Substitutions in a nanobody designed against an Ohr peroxiredoxin

The target is a peroxiredoxin of the Ohr subfamily from Actinomycetes, with this sequence: MRILYSTAATARGGRDGEVVSDDGVLDLDLAIPVELGGPGGDRTNPEQLFAAGYAACFSSTVQHLAGQRGLDVTGLEVTVKVGLAHERGVSDLVVTLVVAFPSSVDAGQVAELLEAAHQMCPYSRATRGNVEVTLQVASLV

The starting nanobody, numbered sequentially along its chain, is: DVQLQESGGGLVQAGGSLRLSCAASGSIDDLYSIGWWRQAPGKEREFVARIAIGSDPGLADSVKGRFTISIDSAENTLALQMNRLKPEDTAVYYCFAVDSGQYWGQGTQVTVSS

The two are predicted to dock like this:
């Protein structure tokens, strides 16, 4: 298998520091949210970054599969909810994918697209068998 | 549940020092984070300092250079060394921990007179 694309990001200062991609496109300040005992504020965290990456990846996977089926998913929204759980020195992620399809896509097509996307999406494949990932369907508007 | 008990508060003149301590019922080294928040009369509770997994100790900008946070693993206590105290530091100081949930101590009063 050949790698088609490679990138990198560097973090400094841990969860109260910064993260920068090697091309500078991501250049973000980090802070521990108040729920985790930190200062919070207008800064990101590893959980938001994971949620953003997964949402972008999953939405593109759904669009690709819909296109193959001749389905128009204009207005599709993918929200990835990420929870951080902690117990006895161990932290784990819990993930929920909330996907809203336009009304033009019927329920049978929604179910089939979601199943196929969850099998194909690299984030879904990377988390399978390790992270609890739940799928939910939501209505737009 | 994590039980937290603060001590070391009191009255001090501006420019002085105090050391707060927080005793925890479980091992501090197993917590996700432990730290200090404070609440002045009529104000919302605000972040002061914390120690968390995967980060260096963090302090609010208003206290950097004056306060130091540390853990004594042998005594299983969290400490906040407060130097060059200002009247603006007057507040109730709370120990706060994150584990399977969020846990607060009862608070200790710090009063800095001018």
């Amino acid at each position: 298998m050949r790698i088609l694309y490679s990138t990198a990001a560097t973090a400094r200062g841990g969860r109260d520091g910064e993260v920068v991609s090697d091309d500078g496109v991501l250049d973000l300040d980090l802070a521990i949210p108040v729920e985790l005992g930190g200062p919070g504020g207008d800064r990101t965290n590893p959980e938001q970054l994971f949620a953003a990456g997964y949402a972008a990846c999953f939405s593109s996977t759904v669009q690709h599969l819909a296109g193959q089926r001749g389905l128009d998913v204009t207005g599709l929204e993918v929200t990835v909810k990420v929870g951080l759980a902690h117990e006895r020195g161990v932290s784990d992620l819990v993930v929920t994918l909330v996907v809203a399809f336009p009304s033009s896509v019927d329920a049978g097509q929604v179910a089939e697209l979601l199943e196929a996307a969850h099998q194909m999406c690299p984030y879904s494949r990377a988390t399978r068998g390790n992270v609890e990932v739940t799928l939910q369907v939501a209505s737009l508007v | 549940d994590v039980q937290l008990q603060e001590s070391g508060g009191g009255l001090v003149q501006a420019g002085g020092s105090l050391r707060l301590s927080c005793a925890a019922s479980g091992s501090i080294d197993d917590l996700y984070s432990i730290g200090w928040w404070r609440q002045a009369p009529g104000k919302e509770r605000e972040f002061v300092a914390r120690i968390a997994i995967g980060s260096d100790p963090g302090l609010a900008d208003s206290v950097k250079g004056r306060f130091t946070i540390s853990i004594d693993s042998a005594e299983n206590t969290l400490a906040l060394q407060m130097n060059r105290l200002k009247p603006e530091d007057t507040a109730v100081y709370y120990c706060f921990a994150v584990d399977s949930g969020q846990y607060w101590g009862q608070g200790t009063q710090v009063t800095v007179s001018s």

All structures and binding effects described here are computed predictions, not laboratory measurements.

The first round changes Ser33 to Asp in the binder's CDR1, and predicted affinity is essentially unchanged. The starting design has no reliably modelled position on the target, so the serine's contacts are unknown. The aspartate only grazes target Leu36, Gly37 and Gly38, which offer no positive charge to pair with it. The starting sequence is kept.

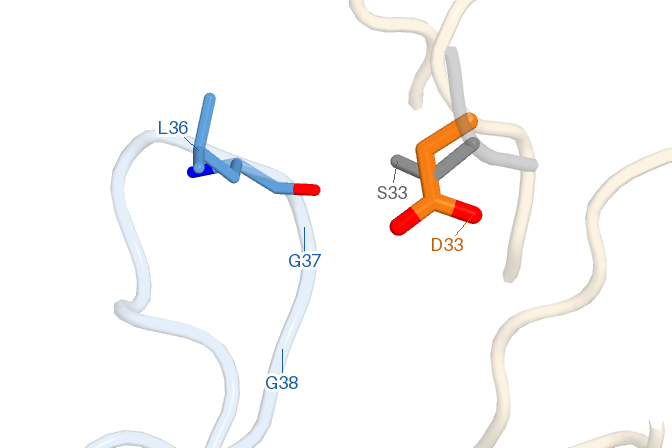
Ser33 to Asp beside target Leu36, Gly37 and Gly38, with the old side chain gray, the new one orange and the target's residues blue. Only one of the repeated predictions is pictured each time, with dashes for its possible hydrogen bonds; only those that persist from model to model count as bonds in the text.

The second round combines Leu31 to Pro in CDR1 with Asp99 to Glu in CDR3. The variant is expected to bind about as well as the starting design. Proline restricts the backbone and glutamate lengthens an acidic side chain, but the binder's placement remains uncertain, and neither is retained.

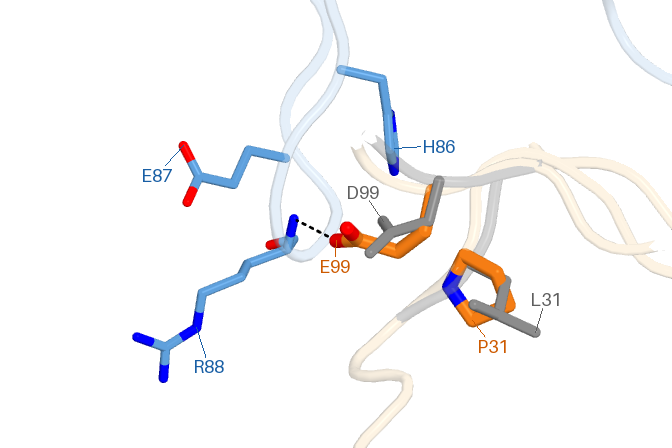
Leu31 to Pro and Asp99 to Glu, with target His86, Glu87 and Arg88.

Changing Ser33 to Ala in the third round lowers predicted affinity. The substitution removes a hydroxyl group, but without a dependable model of either complex the loss cannot be traced to a contact. Serine stays.

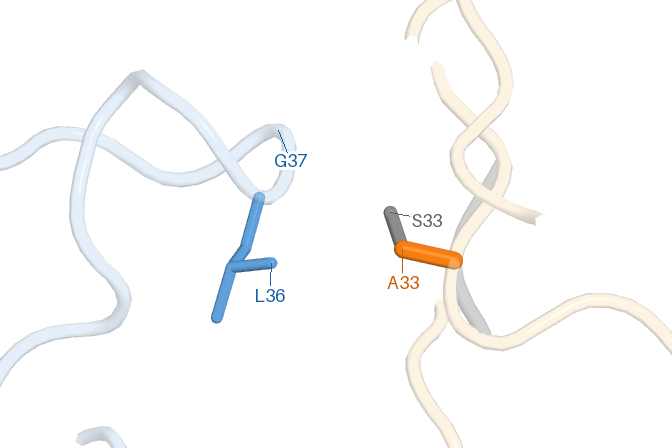
Ser33 to Ala, with target Leu36 and Gly37.

In the fourth round, Phe96 to Ile and Asp99 to Asn, both in CDR3, give what is expected to be a weaker binder. An aromatic ring and a negative charge disappear together, and the uncertain placement leaves open which matters. Both substitutions are dropped.

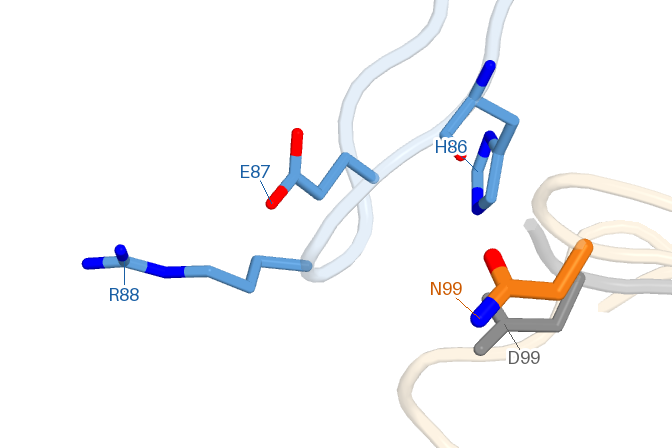
Asp99 to Asn, with target His86, Glu87 and Arg88.

The fifth round changes Gly54 to Leu and Gly58 to Ser in CDR2, and predicted affinity is lower. Replacing glycines adds bulk and limits the shapes a loop can take, but no trustworthy contacts are available to explain the result. The starting sequence remains the best design so far.

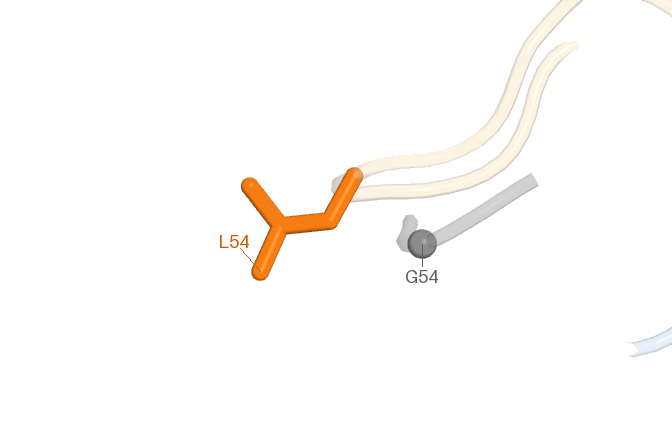
Gly54 to Leu, with no target residue close enough to be drawn.

The sixth round pairs Asp30 to Tyr in CDR1 with Gly58 to Gln in CDR2. Predicted affinity is higher, and the nanobody now takes a definable position on the target. Tyr30 rests against target Arg88 and forms a hydrogen bond through its backbone to target His86. Gln58, whose amide reaches where glycine has no side chain, hydrogen-bonds to target Asp16 and lies against both that residue and Pro39. Either substitution could account for the gain, and both are carried forward.

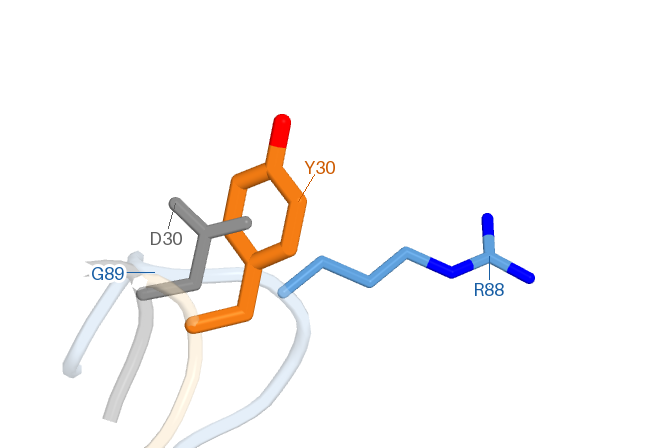
Asp30 to Tyr, with target Arg88 and Gly89.

With Arg50 to Met in CDR2, the seventh round yields what is expected to be a much stronger binder. The arginine lay against target Ile32. Methionine keeps that contact and also settles against target Gly37 and Gly38, although binder Gln58 loses touch with target Pro39. An isoleucine and glycines offer no counter-charge to arginine, so a flexible, nonpolar side chain probably fits this patch without the cost of burying a charge. Met50 joins the best design so far.

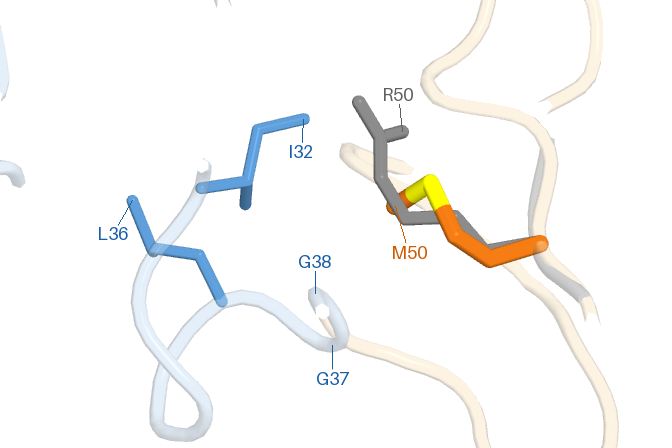
Arg50 to Met, with target Ile32, Leu36, Gly37 and Gly38.

The eighth round introduces Tyr32 to Asn in CDR1 and Ala52 to Arg in CDR2, and predicted affinity is far lower. Binder Tyr32 lay against target Leu36, Leu84 and His86. Asparagine keeps the His86 contacts, including a backbone hydrogen bond, and adds a hydrogen bond to target Ser91, but reaches neither leucine. At binder position 52, a marginal contact with target Ile32 gives way to an equally marginal one with Leu84. Lost nonpolar packing and a poorly accommodated arginine are both plausible causes, and neither substitution is kept.

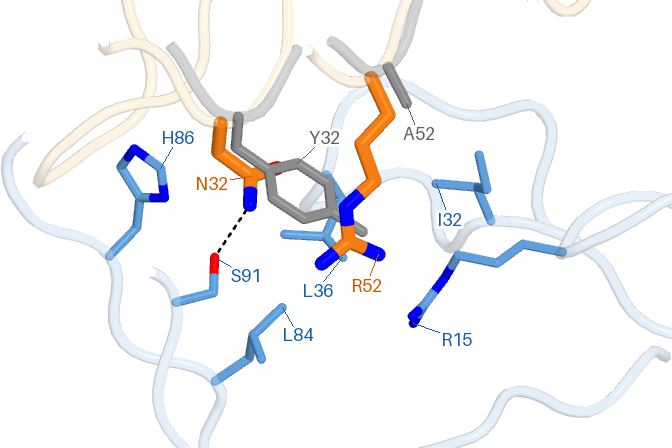
Tyr32 to Asn and Ala52 to Arg, with target Arg15, Ile32, Leu36, Leu84, His86 and Ser91.

Leu31 to Phe in CDR1, the substitution of the ninth round, raises predicted affinity. Both side chains merely brush target His86, so the contacts do not explain the gain. The ring may help to shape the loop that presents binder residues 30 and 32, though this is conjecture. Phe31 is carried forward.

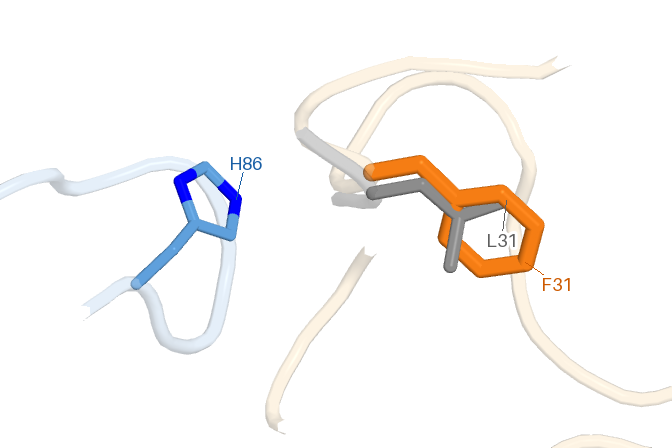
Leu31 to Phe, with target His86.

In the tenth round Ala52 is changed to Val, and the variant is expected to be a weaker binder. Valine, like alanine, makes only glancing contact with target Ile32, so the contacts give no clear cause. There may be little room for a larger residue here, which would also fit the result for the variant containing Arg52. Alanine is retained.

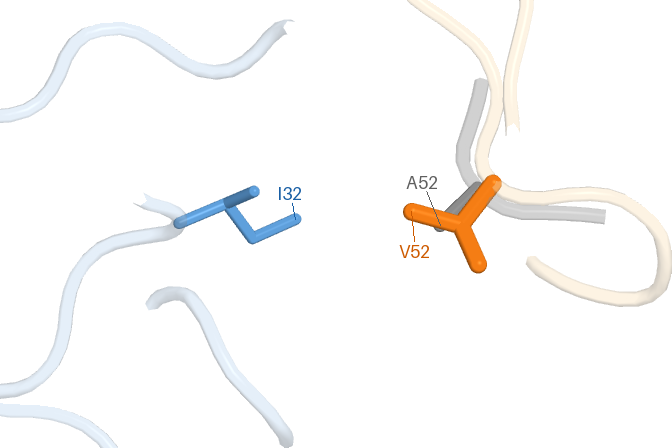
Ala52 to Val, with target Ile32.

The eleventh round restores two starting residues through Tyr30 to Asp and Gln58 to Gly. Predicted affinity is lower than for the best design so far. Asp30 preserves the backbone hydrogen bonds that Tyr30 now makes to target His86 and Gly89, and still lies against Arg88, but it no longer packs against Gly89. Gly58 gives up the glutamine's contact with target Asp16 and has no lasting partner. The loss cannot be assigned to either position alone, and Tyr30 and Gln58 stay.

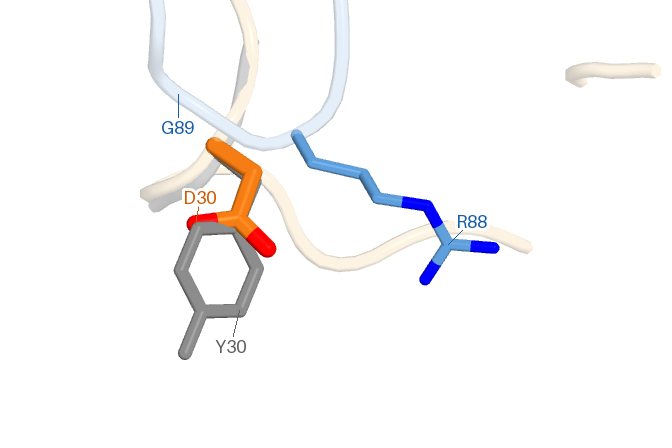
Tyr30 to Asp, with target Arg88 and Gly89.

Tyr30 to Asn, made alone in the twelfth round, leaves predicted affinity about the same. Like aspartate, asparagine keeps the backbone hydrogen bonds and the contact with target Arg88 while losing the packing against Gly89. The ring therefore seems dispensable, and this position probably works largely through its main chain. The preceding loss may instead reflect the missing Gln58 or the charge of Asp30. The best design so far keeps its tyrosine.

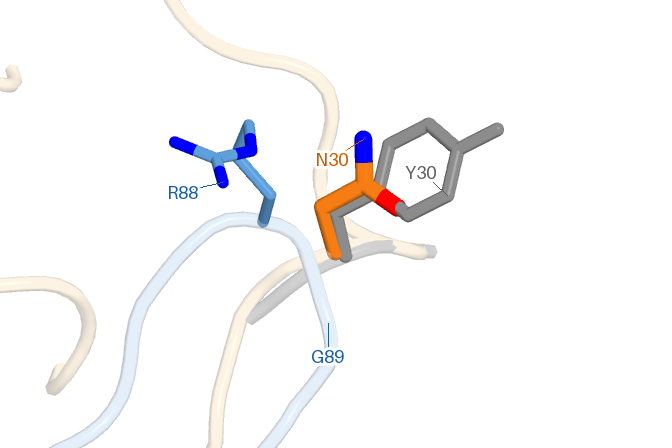
Tyr30 to Asn, with target Arg88 and Gly89.

The thirteenth round tests Ser33 to Ala again, now in the best design so far, and the result is expected to be a much weaker binder. The serine side chain hydrogen-bonds to the backbone of target Leu36, whereas alanine only skims that residue. A new contact between binder Ile53 and target Gly89 does not compensate. The hydroxyl probably helps to fasten CDR1 to this target loop. Aspartate, also polar, made little difference here, but was tried only in the poorly placed starting design. Ser33 is kept.

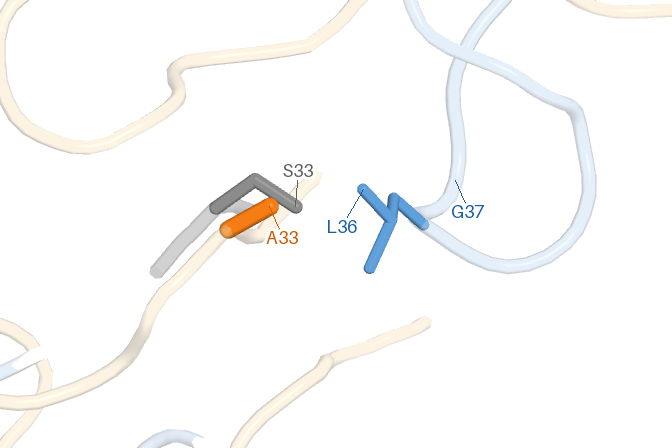
Ser33 to Ala, with target Leu36 and Gly37.

In the fourteenth round, Tyr32 to Arg is combined with Val98 to Thr in CDR3, and predicted affinity is much lower. In the best design so far, Tyr32 hydrogen-bonds to target Arg15. Arg32 instead brings a like charge close to Arg15 and loses contact with target Leu36, though it still lies against Leu84 and His86 and gains a hydrogen bond to Ser91. Thr98 meets target Leu36 as valine did, but with a more polar side chain, and binder Trp37 gains a hydrogen bond to the backbone of target Gly37. Repulsion and poorer packing at position 32 are a plausible explanation, although the threonine may contribute. Both substitutions are discarded.

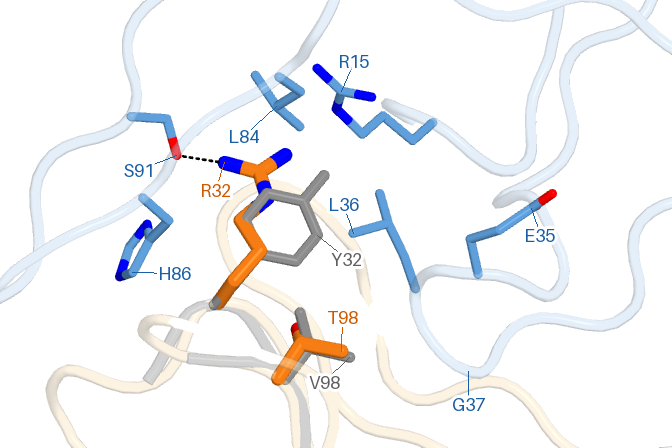
Tyr32 to Arg and Val98 to Thr, with target Arg15, Glu35, Leu36, Gly37, Leu84, His86 and Ser91.

The fifteenth round makes Tyr32 to Asn on its own, and predicted affinity is far lower. Asparagine holds on to target His86 and bonds to Ser91, but forfeits the hydrogen bond to Arg15 and the packing against Leu36 and Leu84. Elsewhere, binder Phe47 and Ile53 gain contacts with target Gly37 and Gly89 respectively, while binder Gln102 no longer packs against target Glu35. Replacing the tyrosine is thus enough for a large loss, probably because its ring covers the leucines while its hydroxyl reaches Arg15. Tyr32 stays.

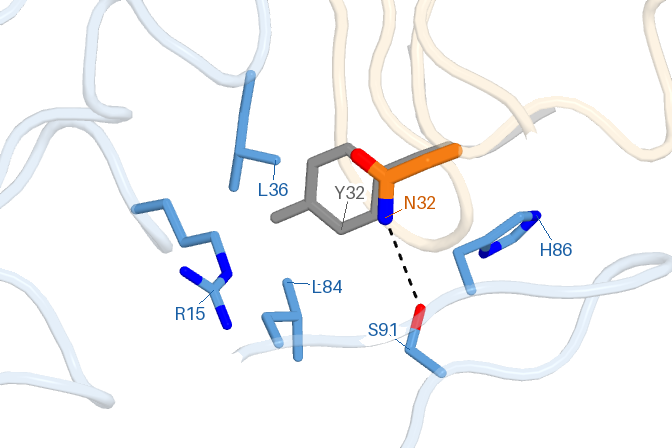
Tyr32 to Asn, with target Arg15, Leu36, Leu84, His86 and Ser91.

The best design overall carries Asp30 to Tyr, Leu31 to Phe, Arg50 to Met and Gly58 to Gln. It is expected to be a far stronger binder than the starting nanobody, although its interface is modelled with only moderate confidence. Its sequence is: DVQLQESGGGLVQAGGSLRLSCAASGSIDYFYSIGWWRQAPGKEREFVAMIAIGSDPQLADSVKGRFTISIDSAENTLALQMNRLKPEDTAVYYCFAVDSGQYWGQGTQVTVSS

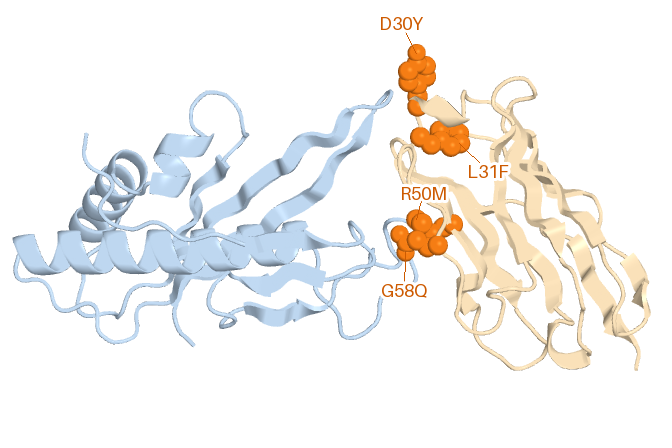
The whole final complex, with the target pale blue, the binder pale orange and the side chains that differ from the start shown as orange spheres.

The predictions favor a binder that covers the target loop from Ile32 to Pro39 and the neighboring stretch from Leu84 to Gly89. The clearest preferences are for tyrosine at binder position 32, against target Leu36, Leu84, His86 and Arg15; serine at 33, bonded to the backbone of target Leu36; and nonpolar methionine at 50, over target Ile32, Gly37 and Gly38. Position 30 supplies backbone hydrogen bonds and accepts tyrosine or asparagine. Phenylalanine is preferred to leucine at 31 for reasons that remain unclear, and glutamine at 58, beside target Asp16, is supported only jointly with Tyr30.

The rest of the modelled interface places binder Trp37 on target Val34, Phe47 on Gly38 and Pro39, Phe96 on Gly37, Val98 on Leu36 and Gln102 on Glu35, though none of these binder residues is varied alone. The predictions argue against arginine at binder position 50, loss of the tyrosine at 32 or the hydroxyl at 33, and probably against added bulk at 52 or a positive charge near target Arg15.